Mutating an antibody Fv against a putative addiction module antidote protein

The target was a bacterial putative addiction module antidote protein: MSIKTKPFDVAEHLETDDDIWEFLAEVLETGTTSDFLHALNTAARAKGMTEVARQAGVTRASLYKSLSADGNPRFETIHKIVEALGGHLSVVGQ

The starting Fv, with heavy (H:) and light (L:) chains each numbered sequentially, was: VH: QVQLQQSGPRLVRPSQTLSLTCAISGDSDESLVIFWSWIRQSPSRGLEWLGRTFVRKIRRDDYAVSVKSRITVNPDTSRNQFTLQLNSVTPEDTALYYCARQEREPLGPGHYFDYWGQGTLVTVSS VL: QSALTQPASVSGSPGQSITISCTGTSSDVRIFRFVSWYQQHPDKAPKVLLYEVSKRPSGVSSRFSGSKSGNTASLTISGLQAEDQADYHCSSSYLRRPVVFGGGTKLTVL

Backbone model:
Amino acid sequence: MSIKTKPFDVAEHLETDDDIWEFLAEVLETGTTSDFLHALNTAARAKGMTEVARQAGVTRASLYKSLSADGNPRFETIHKIVEALGGHLSVVGQ
Amino acid sequence: QVQLQQSGPRLVRPSQTLSLTCAISGDSDESLVIFWSWIRQSPSRGLEWLGRTFVRKIRRDDYAVSVKSRITVNPDTSRNQFTLQLNSVTPEDTALYYCARQEREPLGPGHYFDYWGQGTLVTVSS
Amino acid sequence: QSALTQPASVSGSPGQSITISCTGTSSDVRIFRFVSWYQQHPDKAPKVLLYEVSKRPSGVSSRFSGSKSGNTASLTISGLQAEDQADYHCSSSYLRRPVVFGGGTKLTVL
């Protein structure tokens, strides 16, 4: 009897808000801007794309497009998405 | 293909500092997120991760709680190597020491060790 | 004491499938979320078989598969072969958290 398998989806393993924030912070620190956009997609899927879109004040279609591999969202859009996820952007010196 | 080659002393006296070097050769110029780690293995404790260093724009190090007060992992990118320094060793630090490349997919939260050095058995005794 | 518990040994005959378990024992469940598996032959460094529960790096046989249910991850080796006789280690690795290894499982091929 074959065992049914499915692709591993990181979003399914980000179970708490702390998991989401830990993930986003790690990707932002170690990856590219494109990596961070994809990580925001993963975080939004973990929390719920419809709810994130509603809180960010964008359509669900716009959210998908902005966070797609080809997306190039304005910083204002990124700021709204981070706040919809319950976060806050800040700048720290080195 | 990456190769990791270890060097360093095999006998260290108690209270001294254990220092090991890992030389990196063979290029893999991937867009992977790469960390350089030290892991040790003993019959009583099995495999034990000690720490890692990450250097891209800024340096970042993570250390195991059990050794955090005594350990430093130093990158030397100009010589394509990294080192382990473990201070104030005791016989409990006797183990087979490995360096390893630790990688993470850019969008994955999990790390794994894809290349390992040959291992250096370090004995701590008087 | 390891936060990940493995059986000390398992055995099987050539051609059979065997499963090695790795169970989280820590109250901090984040430690156990993303598991990797390593094969280690005597006097050799470990070699990665799986990461992020079930992903196989290039060059690893599809006979090795992984799954997770609750706090238990499983490595399954199908079509058991003599060269599969080795020690097997699970590891939990999550972002900046410390890496944890299980105690290891010795697989004997009869």

All structures and outcomes here were computed predictions, and none was tested by experiment.

The first design changed H:leucine 107 to phenylalanine and L:arginine 33 to tyrosine. The predicted verdict was a roughly equivalent binder, so the start remained the running best. H:Leu107 had rested against target Asp35 and His38, whereas phenylalanine kept only His38. L:Tyr33 traded salt bridges with target Glu15 and Asp19 for packing on His13 and Glu15 and a hydrogen bond to Glu15. L:Arg30 took over the bridge to Asp19, which may have compensated.

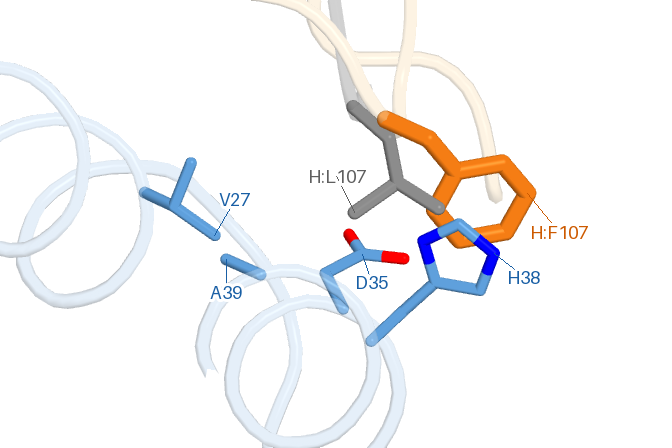
H:leucine 107 to phenylalanine, with the old side chain gray, the new one orange, and target Val27, Asp35, His38 and Ala39 blue. Each close-up shows one of several predicted models, with close polar atoms joined by dashes; the text follows the consensus of the predictions, so the two can differ.

The second design changed H:phenylalanine 54 to asparagine, H:arginine 56 to isoleucine, H:leucine 107 to asparagine and L:serine 54 to glycine. The computed effect on binding was essentially null, and none was kept. H:Asn54 lost contact with target Thr30, but H:Ile56 packed there in place of arginine's backbone hydrogen bond. H:Asn107 retained leucine's target partners, Asp35 and His38, while L:Gly54 gave up only a glancing contact with target Phe8.

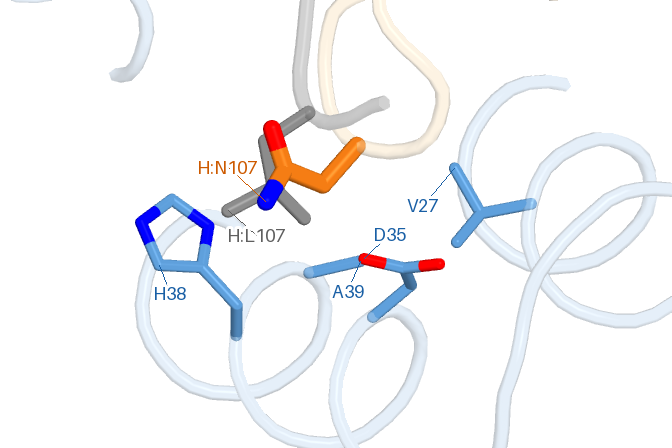
H:leucine 107 to asparagine, with target Val27, Asp35, His38 and Ala39.

The third design changed L:tyrosine 94 to tryptophan, which seemed to help predicted binding and became the running best. In this third light-chain loop, tyrosine had leaned on target Glu22. Tryptophan hydrogen-bonded to Glu22 and reached target His13 and Leu14, probably because its larger ring system offers both a donor and a broad packing face. L:Arg30 also gained a salt bridge with target Asp19, although some packing on target Phe8 and Phe23 disappeared.

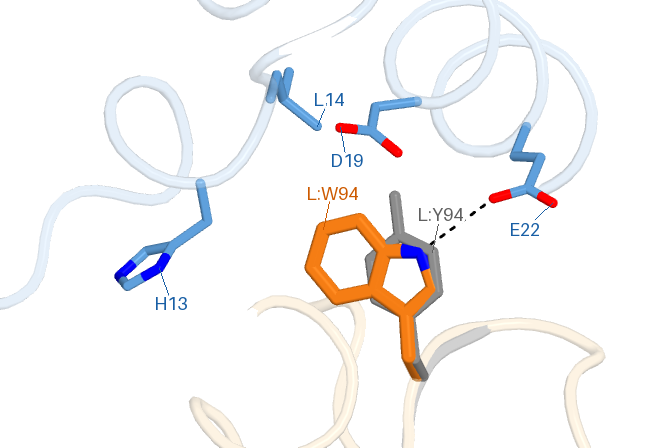
L:tyrosine 94 to tryptophan, with target His13, Leu14, Asp19 and Glu22.

The fourth design changed H:arginine 60 to tyrosine, H:proline 106 to valine, L:arginine 30 to histidine and L:arginine 33 to glutamate. This yielded a far looser modelled binder and was dropped. H:Tyr60 still touched target Glu29 but lost the salt bridges to Glu26 and Glu29. L:His30 replaced a bridge to target Asp19 with a hydrogen bond, L:Glu33 lost arginine's hydrogen bonds to target His13, and H:Val106 settled against target Asp35. Removing three positive charges plausibly suited this acidic surface poorly.

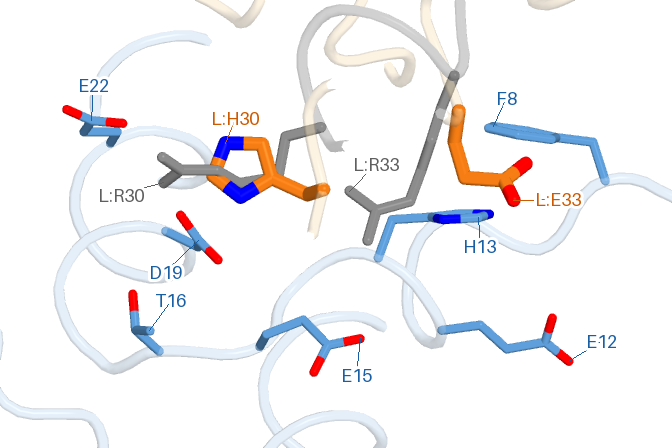
L:arginine 33 to glutamate and L:arginine 30 to histidine, with target residues including His13, Glu15 and Asp19.

The fifth design changed H:proline 109 to leucine and L:leucine 95 to lysine. Expected binding worsened greatly, and both were discarded. H:Pro109 had contacted target Val10, and L:Leu95 had lain along the target helix at Glu22, Phe23 and Glu26. The new complex could not be placed reliably, so a penalty for burying lysine beside Phe23 was only a possibility.

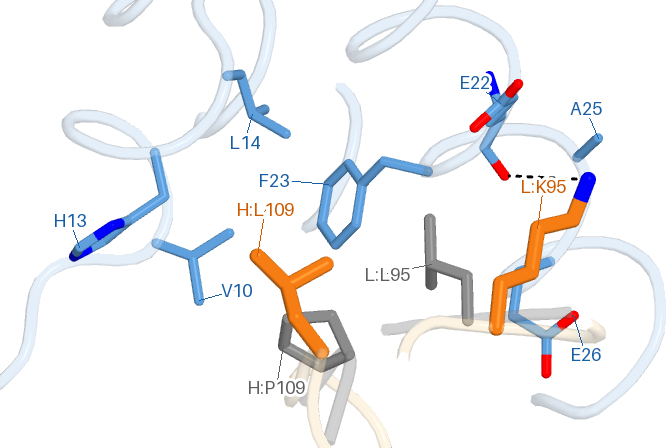
L:leucine 95 to lysine and H:proline 109 to leucine, with target residues including Val10, Glu22, Phe23 and Glu26.

The sixth design changed H:valine 33 to threonine, H:arginine 60 to lysine, H:leucine 107 to proline and H:proline 109 to methionine. The predicted verdict was a severely impaired binder, and the running best stood. The old residues had covered much of the target site, including Thr30, Glu26, Glu29, His38 and Val10. Without a dependable new structure, the loss could not be traced to any one mutation.

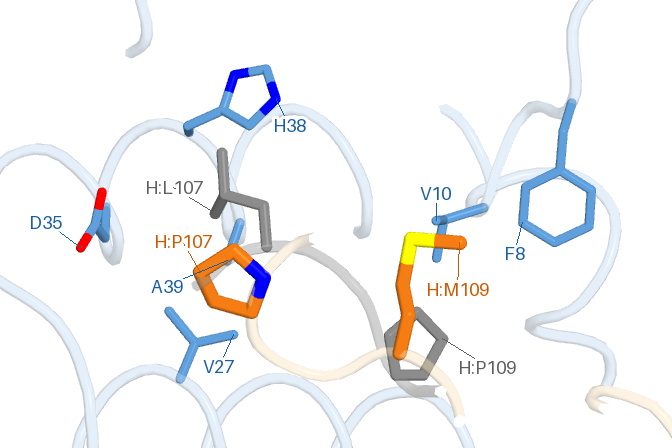
H:leucine 107 to proline and H:proline 109 to methionine, with target residues including Val10, Asp35, His38 and Ala39.

The seventh design changed L:arginine 33 to asparagine and L:arginine 97 to lysine. The computed effect was strongly unfavorable, and neither was kept. L:Arg33 had hydrogen-bonded to the backbone and side chain of target His13, and L:Arg97 had paired with target Glu22. Shorter replacements may have lacked arginine's reach, but their positions were too uncertain to tell.

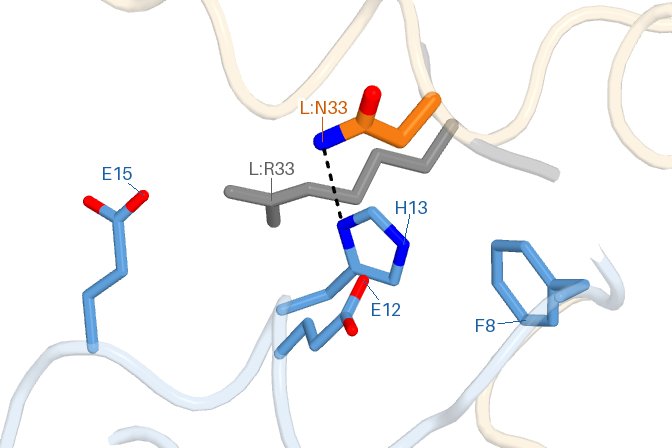
L:arginine 33 to asparagine, with target Phe8, Glu12, His13 and Glu15.

The eighth design changed H:arginine 104 to histidine, which seemed to hurt predicted binding badly and was dropped. From the third heavy-chain loop, arginine had made a salt bridge with target Glu26 and a hydrogen bond to Thr30. Histidine, shorter and mostly neutral, kept only the packing on Glu26. A new hydrogen bond from H:His111 to that glutamate apparently could not make up the difference.

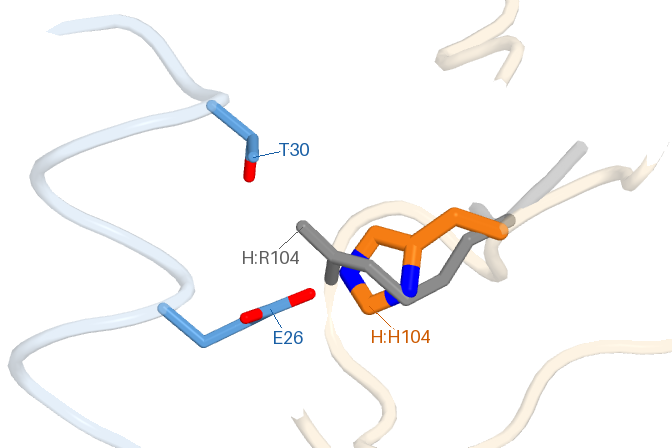
H:arginine 104 to histidine, with target Glu26 and Thr30.

The ninth design changed L:arginine 33 to asparagine and L:tryptophan 94 to histidine. This yielded a much looser predicted binder and was set aside. Both old residues had engaged target His13, with tryptophan also meeting Leu14 and Glu22. Shrinking both may have undermined that patch, though no trustworthy arrangement emerged to show it.

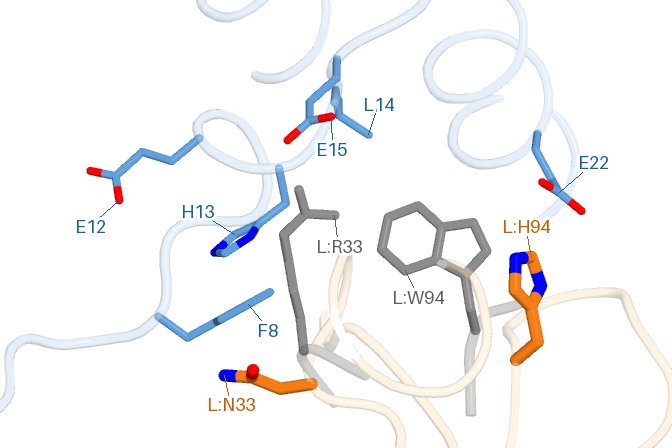
L:arginine 33 to asparagine and L:tryptophan 94 to histidine, with target residues including His13, Leu14 and Glu22.

The tenth design changed L:phenylalanine 34 to tyrosine and L:arginine 96 to glutamate. Modelled binding worsened sharply, and both were discarded. L:Tyr34 preserved the contact with target Phe8. L:Arg96 had only grazed target Glu26, but glutamate put a negative charge close to both Glu22 and Glu26, suggesting repulsion. Elsewhere, H:Leu107 lost target Ala39 and L:Trp94 lost target Leu14.

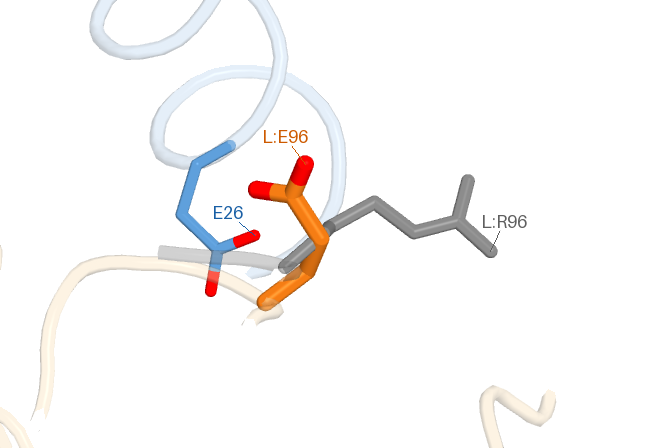
L:arginine 96 to glutamate, with target Glu26.

The eleventh design changed H:proline 106 to tyrosine. The predicted verdict was an impaired binder, so proline stayed. It had merely brushed target Val27 and Asp35, whereas tyrosine packed against Asp35 and hydrogen-bonded to it. Those gains did not explain the result. Neighboring H:Leu107 lost target Ala39, so proline's constrained backbone may have helped position the loop.

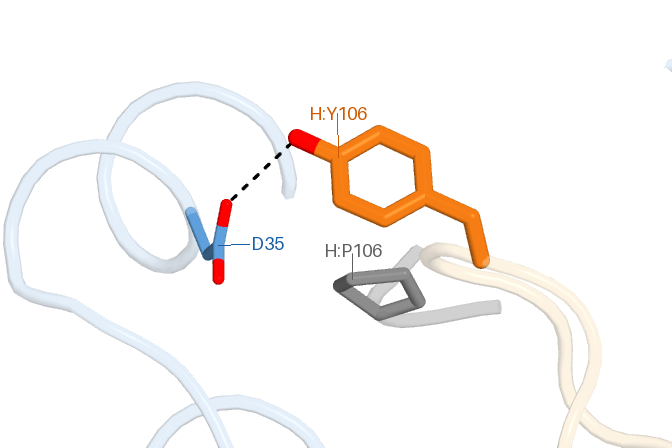
H:proline 106 to tyrosine, with target Asp35.

The twelfth design changed L:arginine 96 to glutamate alone. The computed effect was unfavorable, and it was not kept. A marginal contact with target Glu26 again became a close approach of like charges at Glu22 and Glu26, despite new packing on Glu22. Charge evidently could matter where contact had been slight. The tenth design's larger loss suggested that L:Tyr34 had added a cost in that combination.

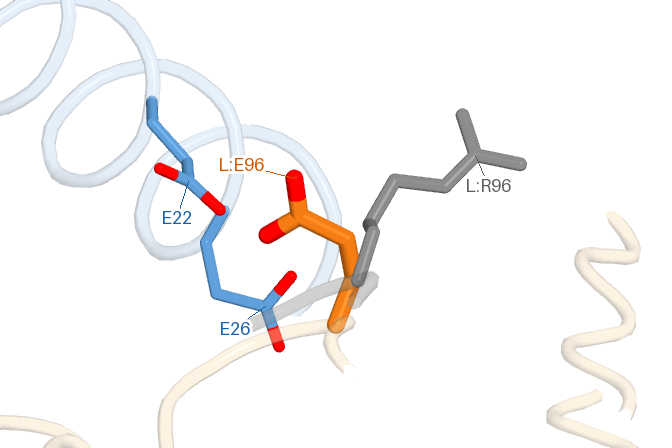
L:arginine 96 to glutamate, with target Glu22 and Glu26.

The thirteenth design changed H:phenylalanine 35 to tyrosine, L:tryptophan 94 to phenylalanine, L:leucine 95 to phenylalanine and L:arginine 97 to threonine. The set seemed to hurt predicted binding greatly and was dropped. H:Tyr35 gained a hydrogen bond to target Glu26, and L:Phe95 kept leucine's partners. However, L:Phe94 left target His13, Leu14 and Glu22 for Asp19, L:Thr97 lost the salt bridge to Glu22, and L:Arg30 lost its bridge to Asp19. Those losses probably outweighed the gains.

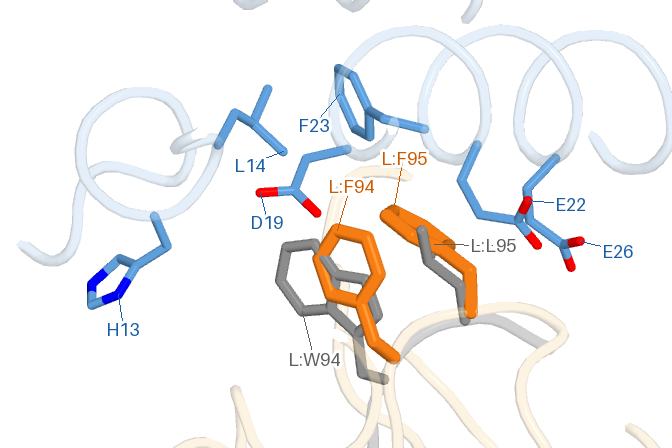
L:tryptophan 94 and L:leucine 95 each to phenylalanine, with target His13, Leu14, Asp19, Glu22, Phe23 and Glu26.

The fourteenth design changed H:arginine 104 to lysine and L:arginine 97 to glycine. This yielded a looser modelled binder, and the running best stood. H:Lys104 touched target Glu26 but made neither arginine's salt bridge nor its hydrogen bond to Thr30, suggesting that charge alone could not replace the branched guanidinium group. L:Gly97 also abandoned target Glu22, so neither mutation could be singled out. L:Arg96 gained a bridge to target Glu29.

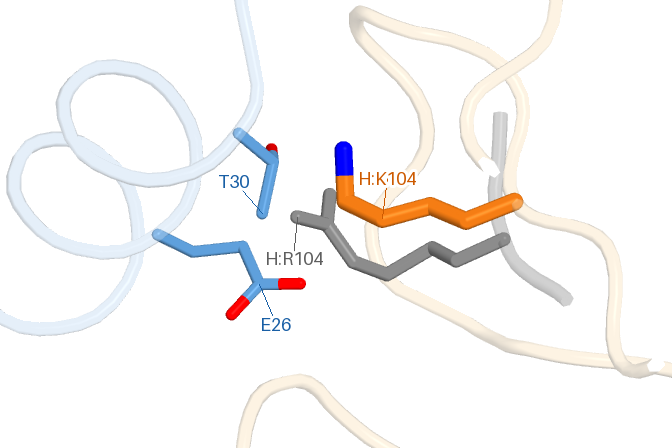
H:arginine 104 to lysine, with target Glu26 and Thr30.

The fifteenth design changed H:phenylalanine 54 to valine. Expected binding worsened, so phenylalanine stayed. Its ring, in the second heavy-chain loop, had rested on target Thr30, while valine found no lasting contact. That packing apparently mattered more than the polar contacts gained by H:Arg56, L:Arg96 and L:Arg97. Asparagine had lost it without a net cost in the second design, perhaps because H:Ile56 then covered Thr30.

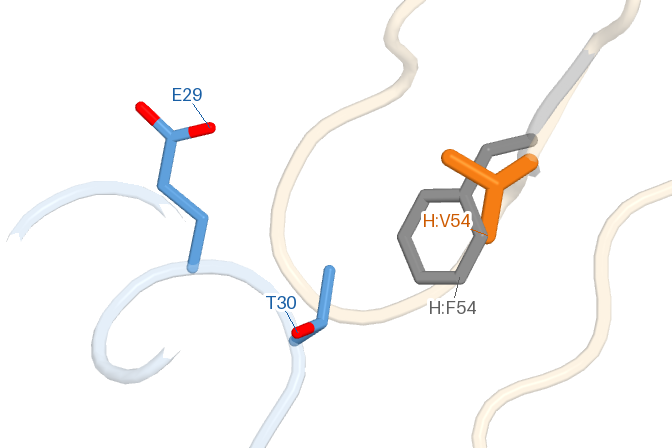
H:phenylalanine 54 to valine, with target Glu29 and Thr30.

The sixteenth design changed H:lysine 57 to asparagine and H:proline 109 to isoleucine. The predicted verdict was an improved binder, which became the running best. H:Asn57 gave up a faint contact with target Gln94, and H:Ile109 kept proline's contact with target Val10. Elsewhere, H:Arg56 gained a hydrogen bond to the backbone of target Thr30, and L:Arg96 bridged to target Glu29. Isoleucine may have fitted the nonpolar valine better, but neither mutation was tried alone.

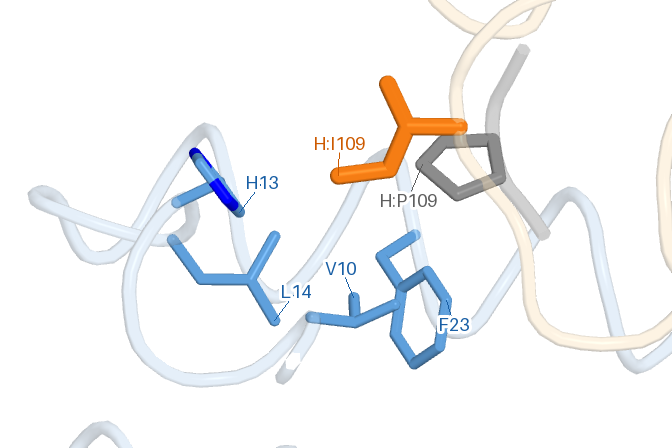
H:proline 109 to isoleucine, with target Val10, His13, Leu14 and Phe23.

The seventeenth design changed H:phenylalanine 54 to methionine, H:proline 106 to glycine, L:phenylalanine 34 to tyrosine and L:arginine 96 to tyrosine. The computed effect was very unfavorable, and none was kept. The mutations put at risk packing on target Thr30, Phe8 and His13, the salt bridge to Glu29, and possibly loop rigidity. With no reliable placement of the binder, the cause remained unresolved.

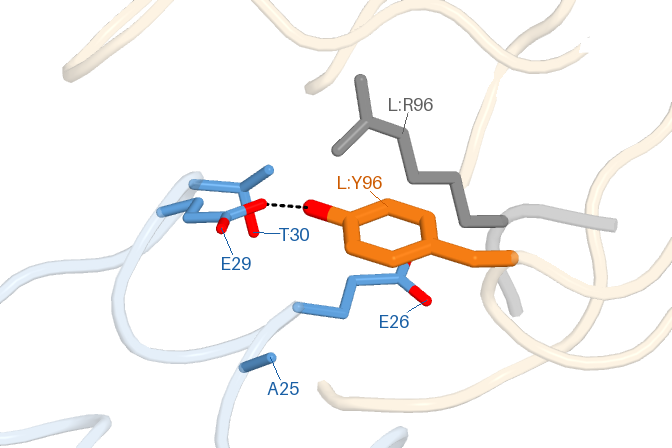
L:arginine 96 to tyrosine, with target Ala25, Glu26, Glu29 and Thr30.

The eighteenth design changed H:valine 33 to isoleucine, H:glutamine 102 to glutamate, H:leucine 107 to isoleucine and H:glycine 108 to asparagine. This yielded a tighter predicted binder, and all four were kept. H:Ile33 stayed on target Thr30, and H:Glu102, like glutamine, made no steady contact. H:Ile107 exchanged target Val27 for Phe23 while retaining Asp35, His38 and Ala39. H:Asn108 packed against target Val10, which glycine had only skimmed, and H:Ile109 moved from Val10 to Phe8 and Phe23. Fuller coverage of these nonpolar residues plausibly helped, although the credit belonged to the set.

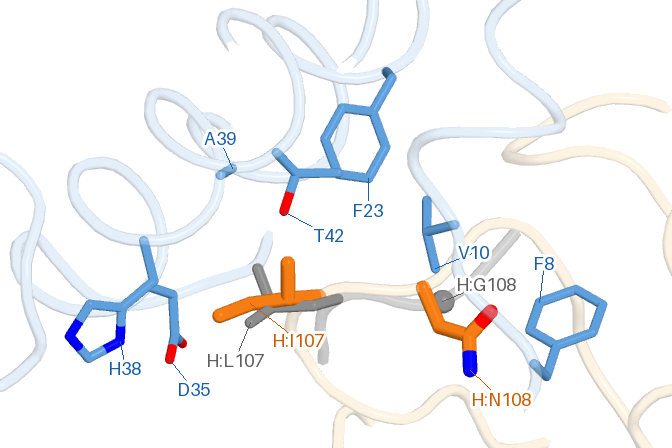
H:leucine 107 to isoleucine and H:glycine 108 to asparagine, with target residues including Val10, Phe23, Asp35 and His38.

This design was the best overall, with a confidently modelled interface and far better predicted binding than the start. It carried L:Trp94, H:Ile33, H:Asn57, H:Glu102, H:Ile107, H:Asn108 and H:Ile109: VH: QVQLQQSGPRLVRPSQTLSLTCAISGDSDESLIIFWSWIRQSPSRGLEWLGRTFVRNIRRDDYAVSVKSRITVNPDTSRNQFTLQLNSVTPEDTALYYCAREEREPINIGHYFDYWGQGTLVTVSS VL: QSALTQPASVSGSPGQSITISCTGTSSDVRIFRFVSWYQQHPDKAPKVLLYEVSKRPSGVSSRFSGSKSGNTASLTISGLQAEDQADYHCSSSWLRRPVVFGGGTKLTVL

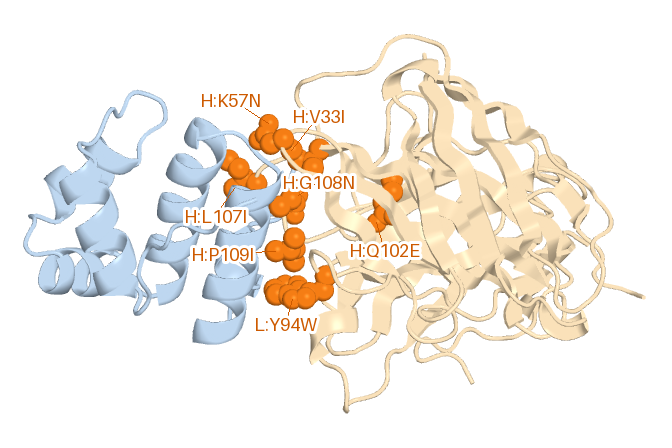
The final complex, with the target pale blue, the binder pale orange and side chains differing from the start as orange spheres.

The predictions favored a binder that met the target's acidic residues with arginines. In the final complex, H:Arg104 engaged target Glu26 and Thr30, H:Arg60 met Glu26 and Glu29, L:Arg96 met Glu29, L:Arg97 met Glu22, and L:Arg33 met Glu15 and Asp19. Single mutations supported H:Arg104 and L:Arg96 most directly.

They also favored a large hydrogen-bonding aromatic, L:Trp94, beside target Glu22, and the ring of H:Phe54 over target Thr30. Evidence from combined mutations supported branched nonpolar residues around target Phe23, namely L:Leu95, H:Ile107 and H:Ile109, along with L:Phe34 on target Phe8. The predictions argued against placing acids near the target's glutamates, shortening the contacting arginines or shrinking the aromatics without compensation, and replacing H:Pro106 with a bulky ring, even one that added a hydrogen bond.